A tryptophan on a strand of the target, with a second tryptophan and two tyrosines nearby, gave this site its aromatic character; the rest was mostly polar loops and a stretch of helix. The target was a pentapeptide repeat-containing protein from an unclassified Halodesulfovibrio, and the binder was an antibody Fv. All structures and binding effects here were predicted, not measured, and could be mistaken.

Target sequence: MRQSHFELLSNGSRAWNNWRNEYPEVEPDLSSADLSEKNLSGYNLHSCNLQHATLANCDLQDVNLTNANLEGANLAGSYVYWTTLSNAKICMLQLAKANVWKPIM

Starting binder: VH: EVQLQESGPGLVKPGGSLSLSCAASGFTFSNYYMSWVRQTPERGLEWVAYINTSDQTYYAPSTVKGRFTVSRDNAKNTLYLQMNSLTSEDTAVYYCAASKAKYGGAFPYWGQGTLVTVSS VL: DIQMTQSPASLSASVGDRVTITCRASENINKFLAWYQQKPGKSPKLLVYNANKLQEGVPSRFSGSGSGTDFSLTISSLQPEDFATYYCQHGARRPFTFGSGTKLEIK

Predicted complex (target, then binder):
């Protein structure tokens, strides 16, 4: 992961989403990040590298994960409610461990 | 201990405006989505609006279309509801409520409610 | 909008009785169904969420069941403090909607 991207995410969704809007071409590197139990509801995580990240017990309600790379990510117990997963790299086995309702595929 | 307290009761004439607030304590306010729910004997409980932790807002479309605005101030642990163009149909007890995704759209925490009266 | 049909509208029962209240959704809401208790002059109190999960601090005599469209709340042995109005509510999508309530009265 890139530490500066992880720190920006930790500053809250307003700062993160403003940065994403200013630099839409950037693909944030959150690979192997420990995001467990965080509330990420409403975060714009499109095209993020989340390979091998832990998202265990995260609130992912209304999160934008379009084109995100979730290979090897741990989603156990997370809440995938109305989450956008269009073109995300994710397998059904990872989703089977999460709480899933009405994702946008 | 979780506590939610709405602003005191309000009386307003039809066509008028009113702003409600809800002060929160006993939990990390920025981690909860916040809702307004109202109640009358005739219509029962009606969800009005909520605001998530990323300041995205959702409104009950047939009830409040364009007249109400929900907002939050995480630094002050306060939820707001701005109500404009009020009619007698908006007379109700207004509750603030707090929740997280794990509750599946249910509300574990409620304020005590505040009466809004819209009357000549 | 998802319509929640609650029955019965009122119910009379005695202390110690087993009571069941039902709620039907107009479309599949999976398990996203909550039950609330409300006493006069008080705000609603969450009893059950996600159809069958008991909220912290709620007595174990309360239980919820069902999925899809048909749901029930059961009180296994009615206590004096249980006389109240009970509401169901779905959280399957916005807008969230409530049932019209079941008033549980002492016989």

H: and L: mark the binder's heavy and light chains, each numbered sequentially; unprefixed residues belong to the target. Each step was built on the incumbent, the best design up to then, and compared with it.

The form with leucine in place of H:Asn31 and serine in place of L:Arg94 was predicted to grip the target far less tightly. In CDR-H1, the asparagine's backbone had hydrogen-bonded to Asn39, while the CDR-L3 arginine had formed a salt bridge with Asp62 and leaned on Trp82. Serine lacks that reach and charge, but with no reliable pose, neither mutation could be singled out.

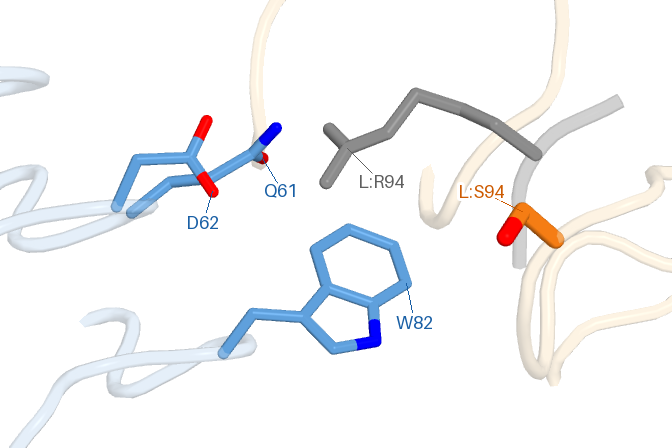
Serine in place of L:Arg94 near Gln61, Asp62 and Trp82, with the old side chain gray, the new one orange and target residues blue. In every panel, a dashed line is a polar contact in that particular model; the text goes by what most predictions agree on, which may be fewer bonds.

With tyrosine in place of H:Ser54, the modelled hold was far weaker. This CDR-H2 serine had sat against Gly42, hydrogen-bonding to Ser13 and the backbone of Ser41. The variant could not be placed with confidence; the ring was probably too large for a niche between helix and loop.

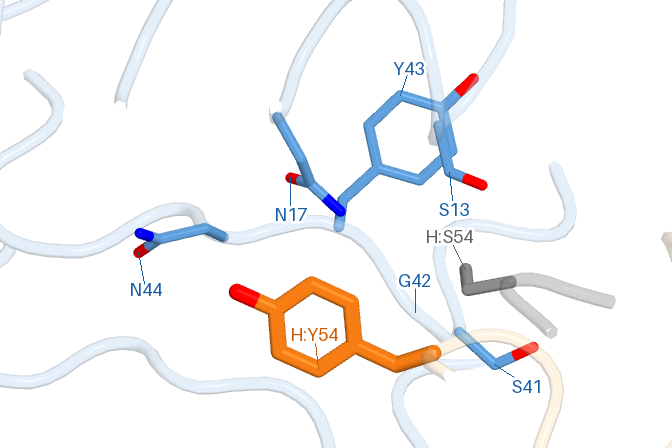
Tyrosine in place of H:Ser54 near Ser13, Ser41 and Gly42.

Next came leucine in place of both H:Asn31 and H:Gln56, with arginine in place of H:Tyr58; predicted binding dropped. H:Leu31 kept the backbone bond to Asn39, and H:Leu56 met Asp62, a poor partner for a hydrocarbon, while the arginine found no lasting contact. H:Ser54 lost its bond to Ser13, and new contacts with Gly42, Gln61 and Asp62 apparently did not compensate.

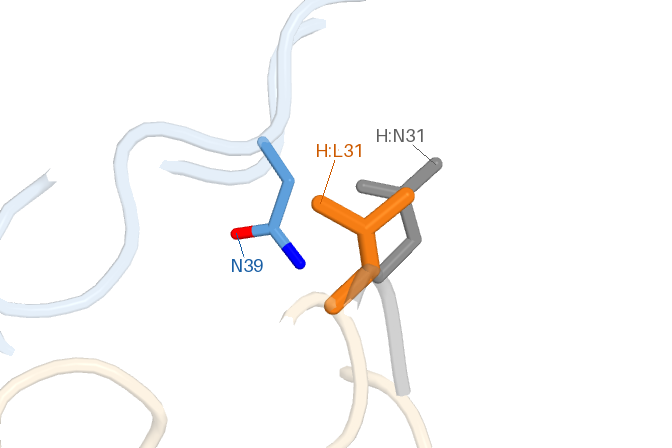
Leucine in place of H:Asn31 beside Asn39.

Histidine in place of H:Tyr33 plus glutamine in place of H:Thr53 came out stronger in the prediction and became the incumbent. The tyrosine had only grazed Gln61, whereas histidine hydrogen-bonded to Asp59. Threonine had merely rested on Asn39, whereas the longer glutamine bonded to the backbone of Asn39 and Ser41. Both suited this polar surface, though their shares of the gain were unknown.

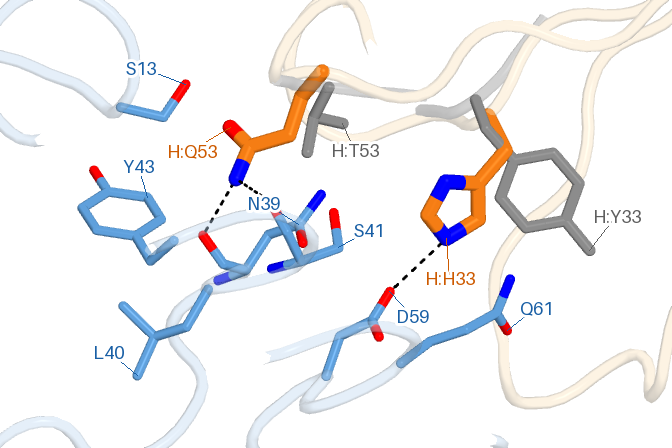
Glutamine in place of H:Thr53 and histidine in place of H:Tyr33, with Asn39, Ser41, Asp59 and Gln61.

Introducing aspartate in place of L:Arg93 was predicted to raise binding, and it was carried forward. The arginine had just brushed Trp82; aspartate formed a salt bridge with Lys102. Putting a negative charge where a positive one had been, near that lysine, likely explained the gain.

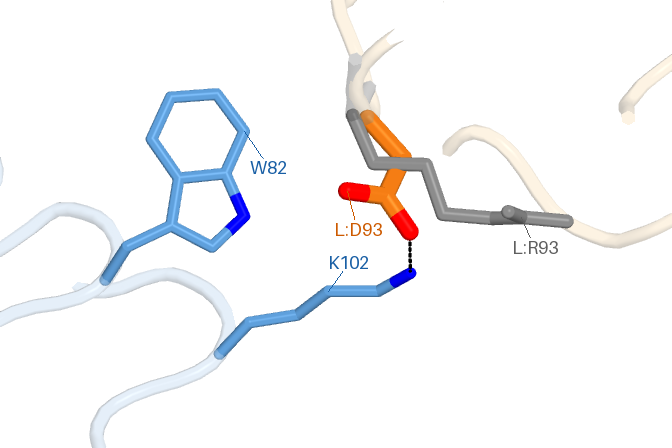
Aspartate in place of L:Arg93 near Trp82 and Lys102.

For serine in place of L:Asn28, leucine in place of L:Lys31 and lysine in place of L:Phe32, the computed verdict was weaker binding. The first two CDR-L1 positions had been marginal to begin with. L:Lys32 still lay against Tyr81 and Trp101, even adding a hydrogen bond to Tyr81, but a flexible, charged chain may have served those rings less well than phenylalanine.

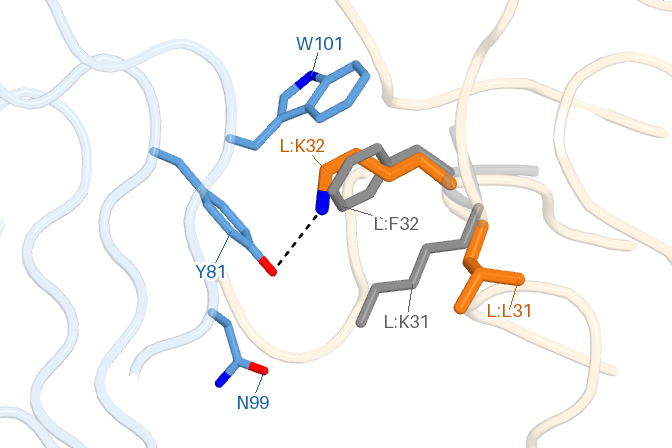
Lysine in place of L:Phe32 and leucine in place of L:Lys31, with Tyr81, Asn99 and Trp101.

The form with serine in place of H:Tyr50, aspartate in place of L:Asn30 and lysine in place of L:Arg94 was modelled to grip about as tightly, so the incumbent stayed. Position L:30 kept touching Trp101, but the tyrosine's bond to Gln61 and the arginine's contacts with Asp62 and Trp82 disappeared. The contacts did not explain why this cost so little.

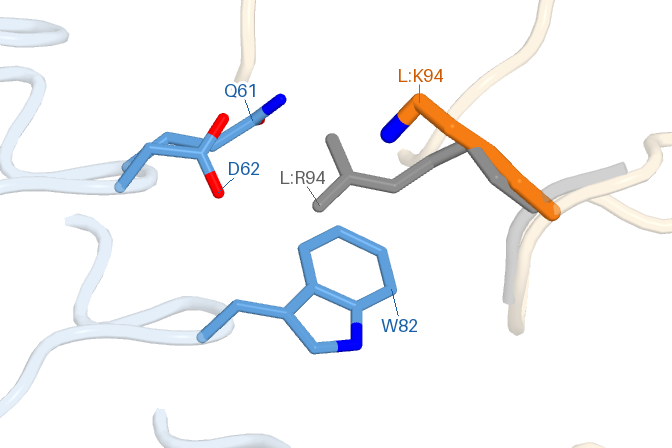
Lysine in place of L:Arg94 near Gln61, Asp62 and Trp82.

With glutamine in place of H:Asp55, asparagine in place of H:Ala101 and leucine in place of L:Asp93, the expected hold was far weaker. No trustworthy pose emerged. The mutations removed the charges pairing with Arg14 and Lys102 and put a larger, polar group where the CDR-H3 alanine had fitted against Tyr79 and Tyr81; any of these could have mattered.

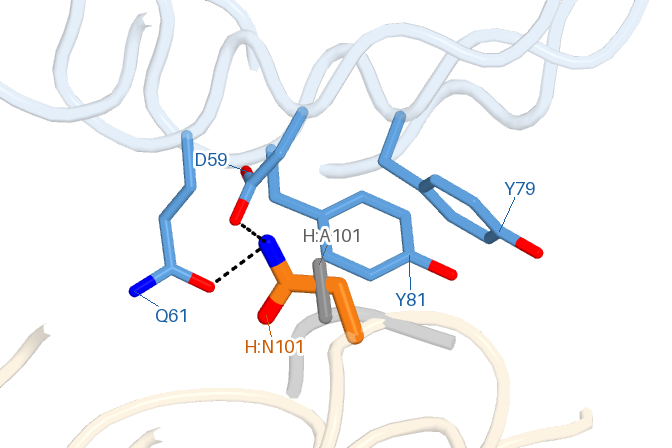
Asparagine in place of H:Ala101 near Asp59, Tyr79 and Tyr81.

Glycine in place of H:Tyr58 followed; predicted binding held about steady, and the incumbent remained. The tyrosine had by then been touching and hydrogen-bonding to Asp62. Glycine did neither, although H:His33 picked up contact with Gln61, so the ring seemed dispensable.

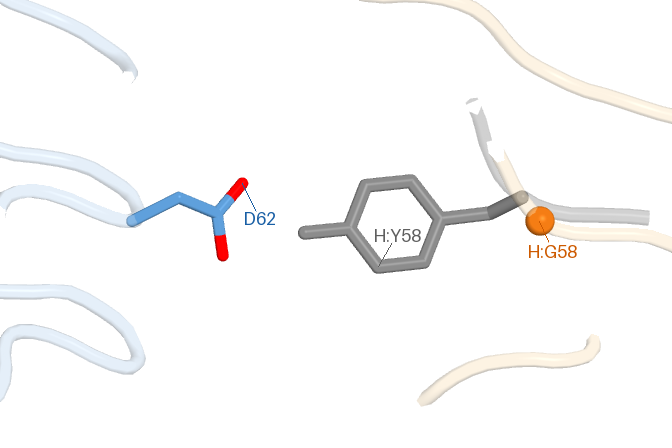
Glycine in place of H:Tyr58 beside Asp62.

Threonine in place of H:Ser30, phenylalanine in place of H:Gly105 and serine in place of L:Pro95 together computed as stronger, giving a new incumbent. Where glycine had made no stable contact, the CDR-H3 phenylalanine nestled against Tyr81, Trp82 and Trp101. H:Thr30 took over the backbone bond to Asn39 from H:Asn31, and L:Ser95 stayed off the target. H:Gln53 lost a bond to Asn39, and H:Ala101 left Tyr81. Filling the aromatic patch was a plausible cause of the gain, but was not tested alone.

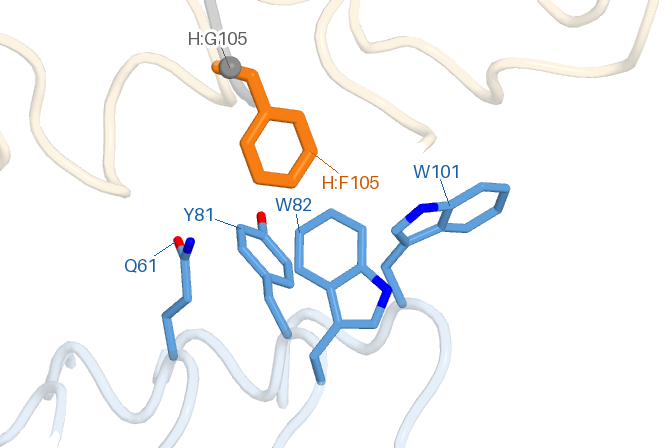
Phenylalanine in place of H:Gly105 among Tyr81, Trp82 and Trp101.

Introducing serine in place of H:Tyr32, tyrosine in place of H:Phe105 and lysine in place of L:Phe32 was predicted to lower binding sharply. Position H:32 remained peripheral, and the lysine kept contact with Tyr81 and Trp101. H:Tyr105 hydrogen-bonded to Asp59 and lay against Gln61 and Tyr81, leaving both tryptophans. Its hydroxyl may have drawn the ring toward the polar surface.

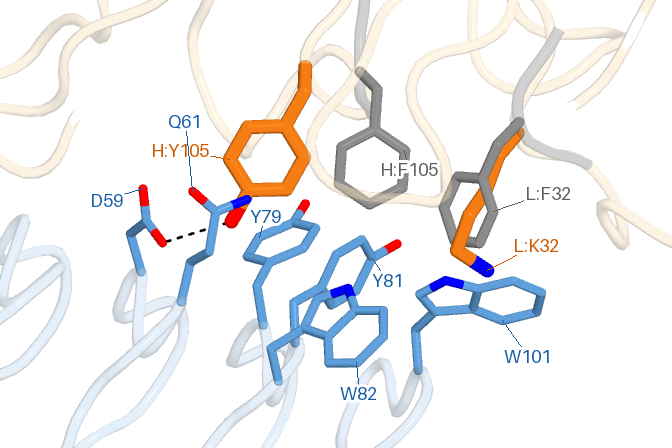
Tyrosine in place of H:Phe105 and lysine in place of L:Phe32, with Asp59, Tyr81, Trp82 and Trp101.

For arginine in place of H:Tyr50, isoleucine in place of H:Ser54 and glutamine in place of L:Ala92, the modelled verdict was weaker. Arginine lost the bond to Gln61, and isoleucine traded serine's hydrogen bonds for nonpolar contact. Glutamine touched Trp82 but gave up alanine's contact and backbone bond with Trp101, which H:Phe105 also left. New bonds to Asn39 and Gly42 apparently fell short of covering these losses.

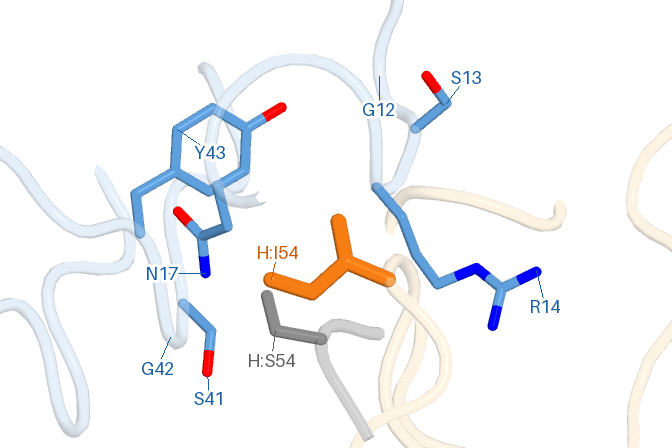
Isoleucine in place of H:Ser54 near Ser13, Gly42 and Tyr43.

The form with histidine in place of H:Ser54 and tyrosine in place of both H:Gln56 and L:Ala92 was predicted to grip far less tightly. Histidine kept serine's hydrogen bonds, H:Tyr56 rested on Gly42, and L:Tyr92 bonded to Lys102 while losing the backbone bond to Trp101. Such plentiful contacts did not explain so large a fall, though crowding was possible.

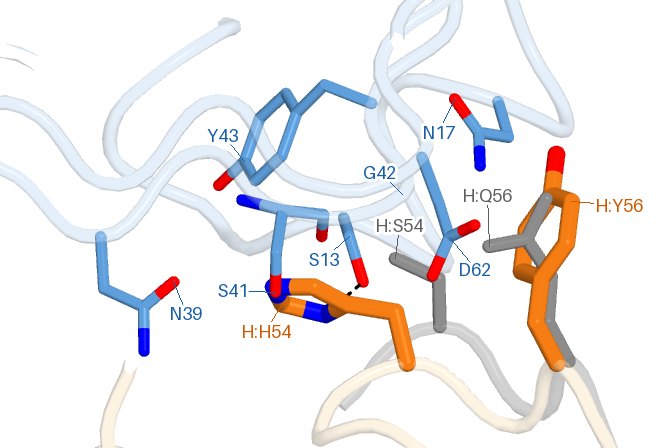
Histidine in place of H:Ser54 and tyrosine in place of H:Gln56, with Ser13, Ser41, Gly42 and Tyr43.

With serine in place of H:Thr30, tyrosine in place of H:Ala101 and alanine in place of L:Gly91, the computed hold was much weaker. The backbone bond to Asn39 returned to H:Asn31, and L:Ala91 made no lasting contact. H:Tyr101 touched Asp59 and Tyr79 as alanine had, but H:Phe105 lost Tyr81 and Trp101, suggesting that added bulk had shifted CDR-H3.

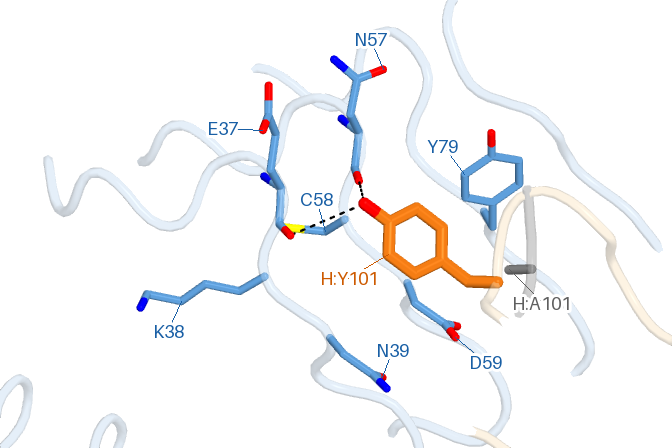
Tyrosine in place of H:Ala101 near Asp59 and Tyr79.

Then came serine in place of H:Thr30, proline in place of H:Phe105 and tyrosine in place of L:Lys31; predicted binding dropped. The Asn39 bond again passed to H:Asn31, and the tyrosine only skimmed Tyr81. Proline gave up all of phenylalanine's aromatic contacts, the likeliest cost.

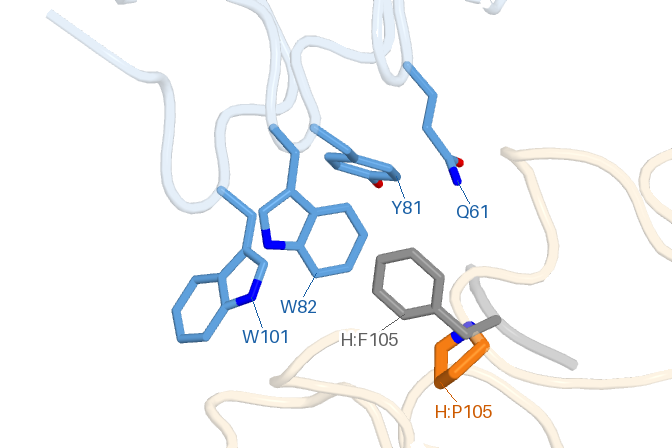
Proline in place of H:Phe105 near Tyr81, Trp82 and Trp101.

Tyrosine in place of both H:His33 and L:Phe32, plus aspartate in place of L:Ala92, came out weaker in the model. L:Tyr32 kept phenylalanine's partners, and the aspartate bonded to both tryptophans and formed a salt bridge with Lys102. However, position H:33 lost its bond to Asp59 and H:Phe105 left Trp82, which may have outweighed those additions.

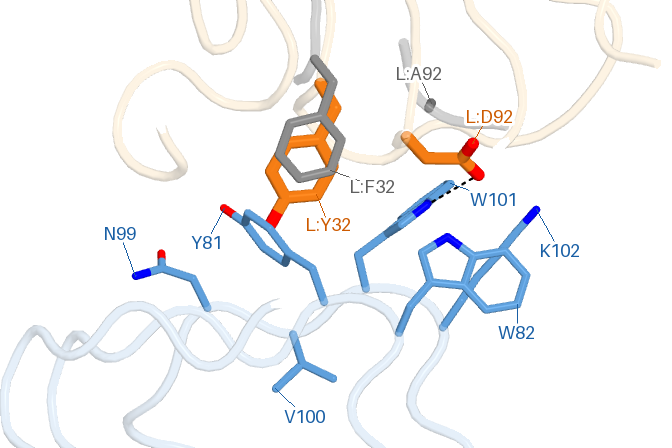
Aspartate in place of L:Ala92 and tyrosine in place of L:Phe32, with Tyr81, Trp82, Trp101 and Lys102.

The best design overall therefore carried H:Thr30, H:His33, H:Gln53, H:Phe105, L:Asp93 and L:Ser95. It was predicted to bind far better than the start, with a confidently modelled interface, although the L:Asp93 salt bridge was not among its final contacts.

Final binder: VH: EVQLQESGPGLVKPGGSLSLSCAASGFTFTNYHMSWVRQTPERGLEWVAYINQSDQTYYAPSTVKGRFTVSRDNAKNTLYLQMNSLTSEDTAVYYCAASKAKYGFAFPYWGQGTLVTVSS VL: DIQMTQSPASLSASVGDRVTITCRASENINKFLAWYQQKPGKSPKLLVYNANKLQEGVPSRFSGSGSGTDFSLTISSLQPEDFATYYCQHGADRSFTFGSGTKLEIK

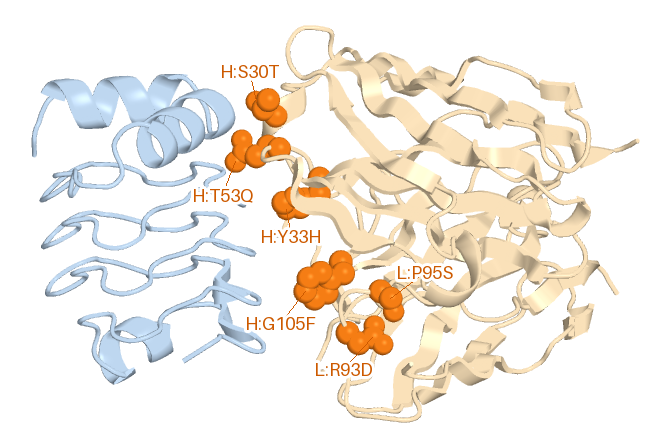
The final complex, with the target pale blue, the binder pale orange and side chains that differ from the start as orange spheres.

On the aromatic patch of Tyr81, Trp82 and Trp101, the predictions favored phenylalanine at H:105 and L:32, with small alanines at L:92 against Trp101 and at H:101 against Tyr79. On the polar side they favored hydrogen bonders: histidine at H:33 for Asp59, glutamine at H:53 for the Asn39 and Ser41 backbone, and a compact serine at H:54 for Ser13 and Ser41. Aspartate suited L:93 near Lys102, and the best design kept H:Asp55 opposite Arg14. Contacts from H:Tyr50, H:Tyr58 and L:Arg94 looked more negotiable.

The changes to avoid were larger side chains at H:54, H:101 and L:92, lysine at L:32, and tyrosine or proline at H:105. Only the warning about H:54 rested on a mutation tested alone; the others were inferred from combinations.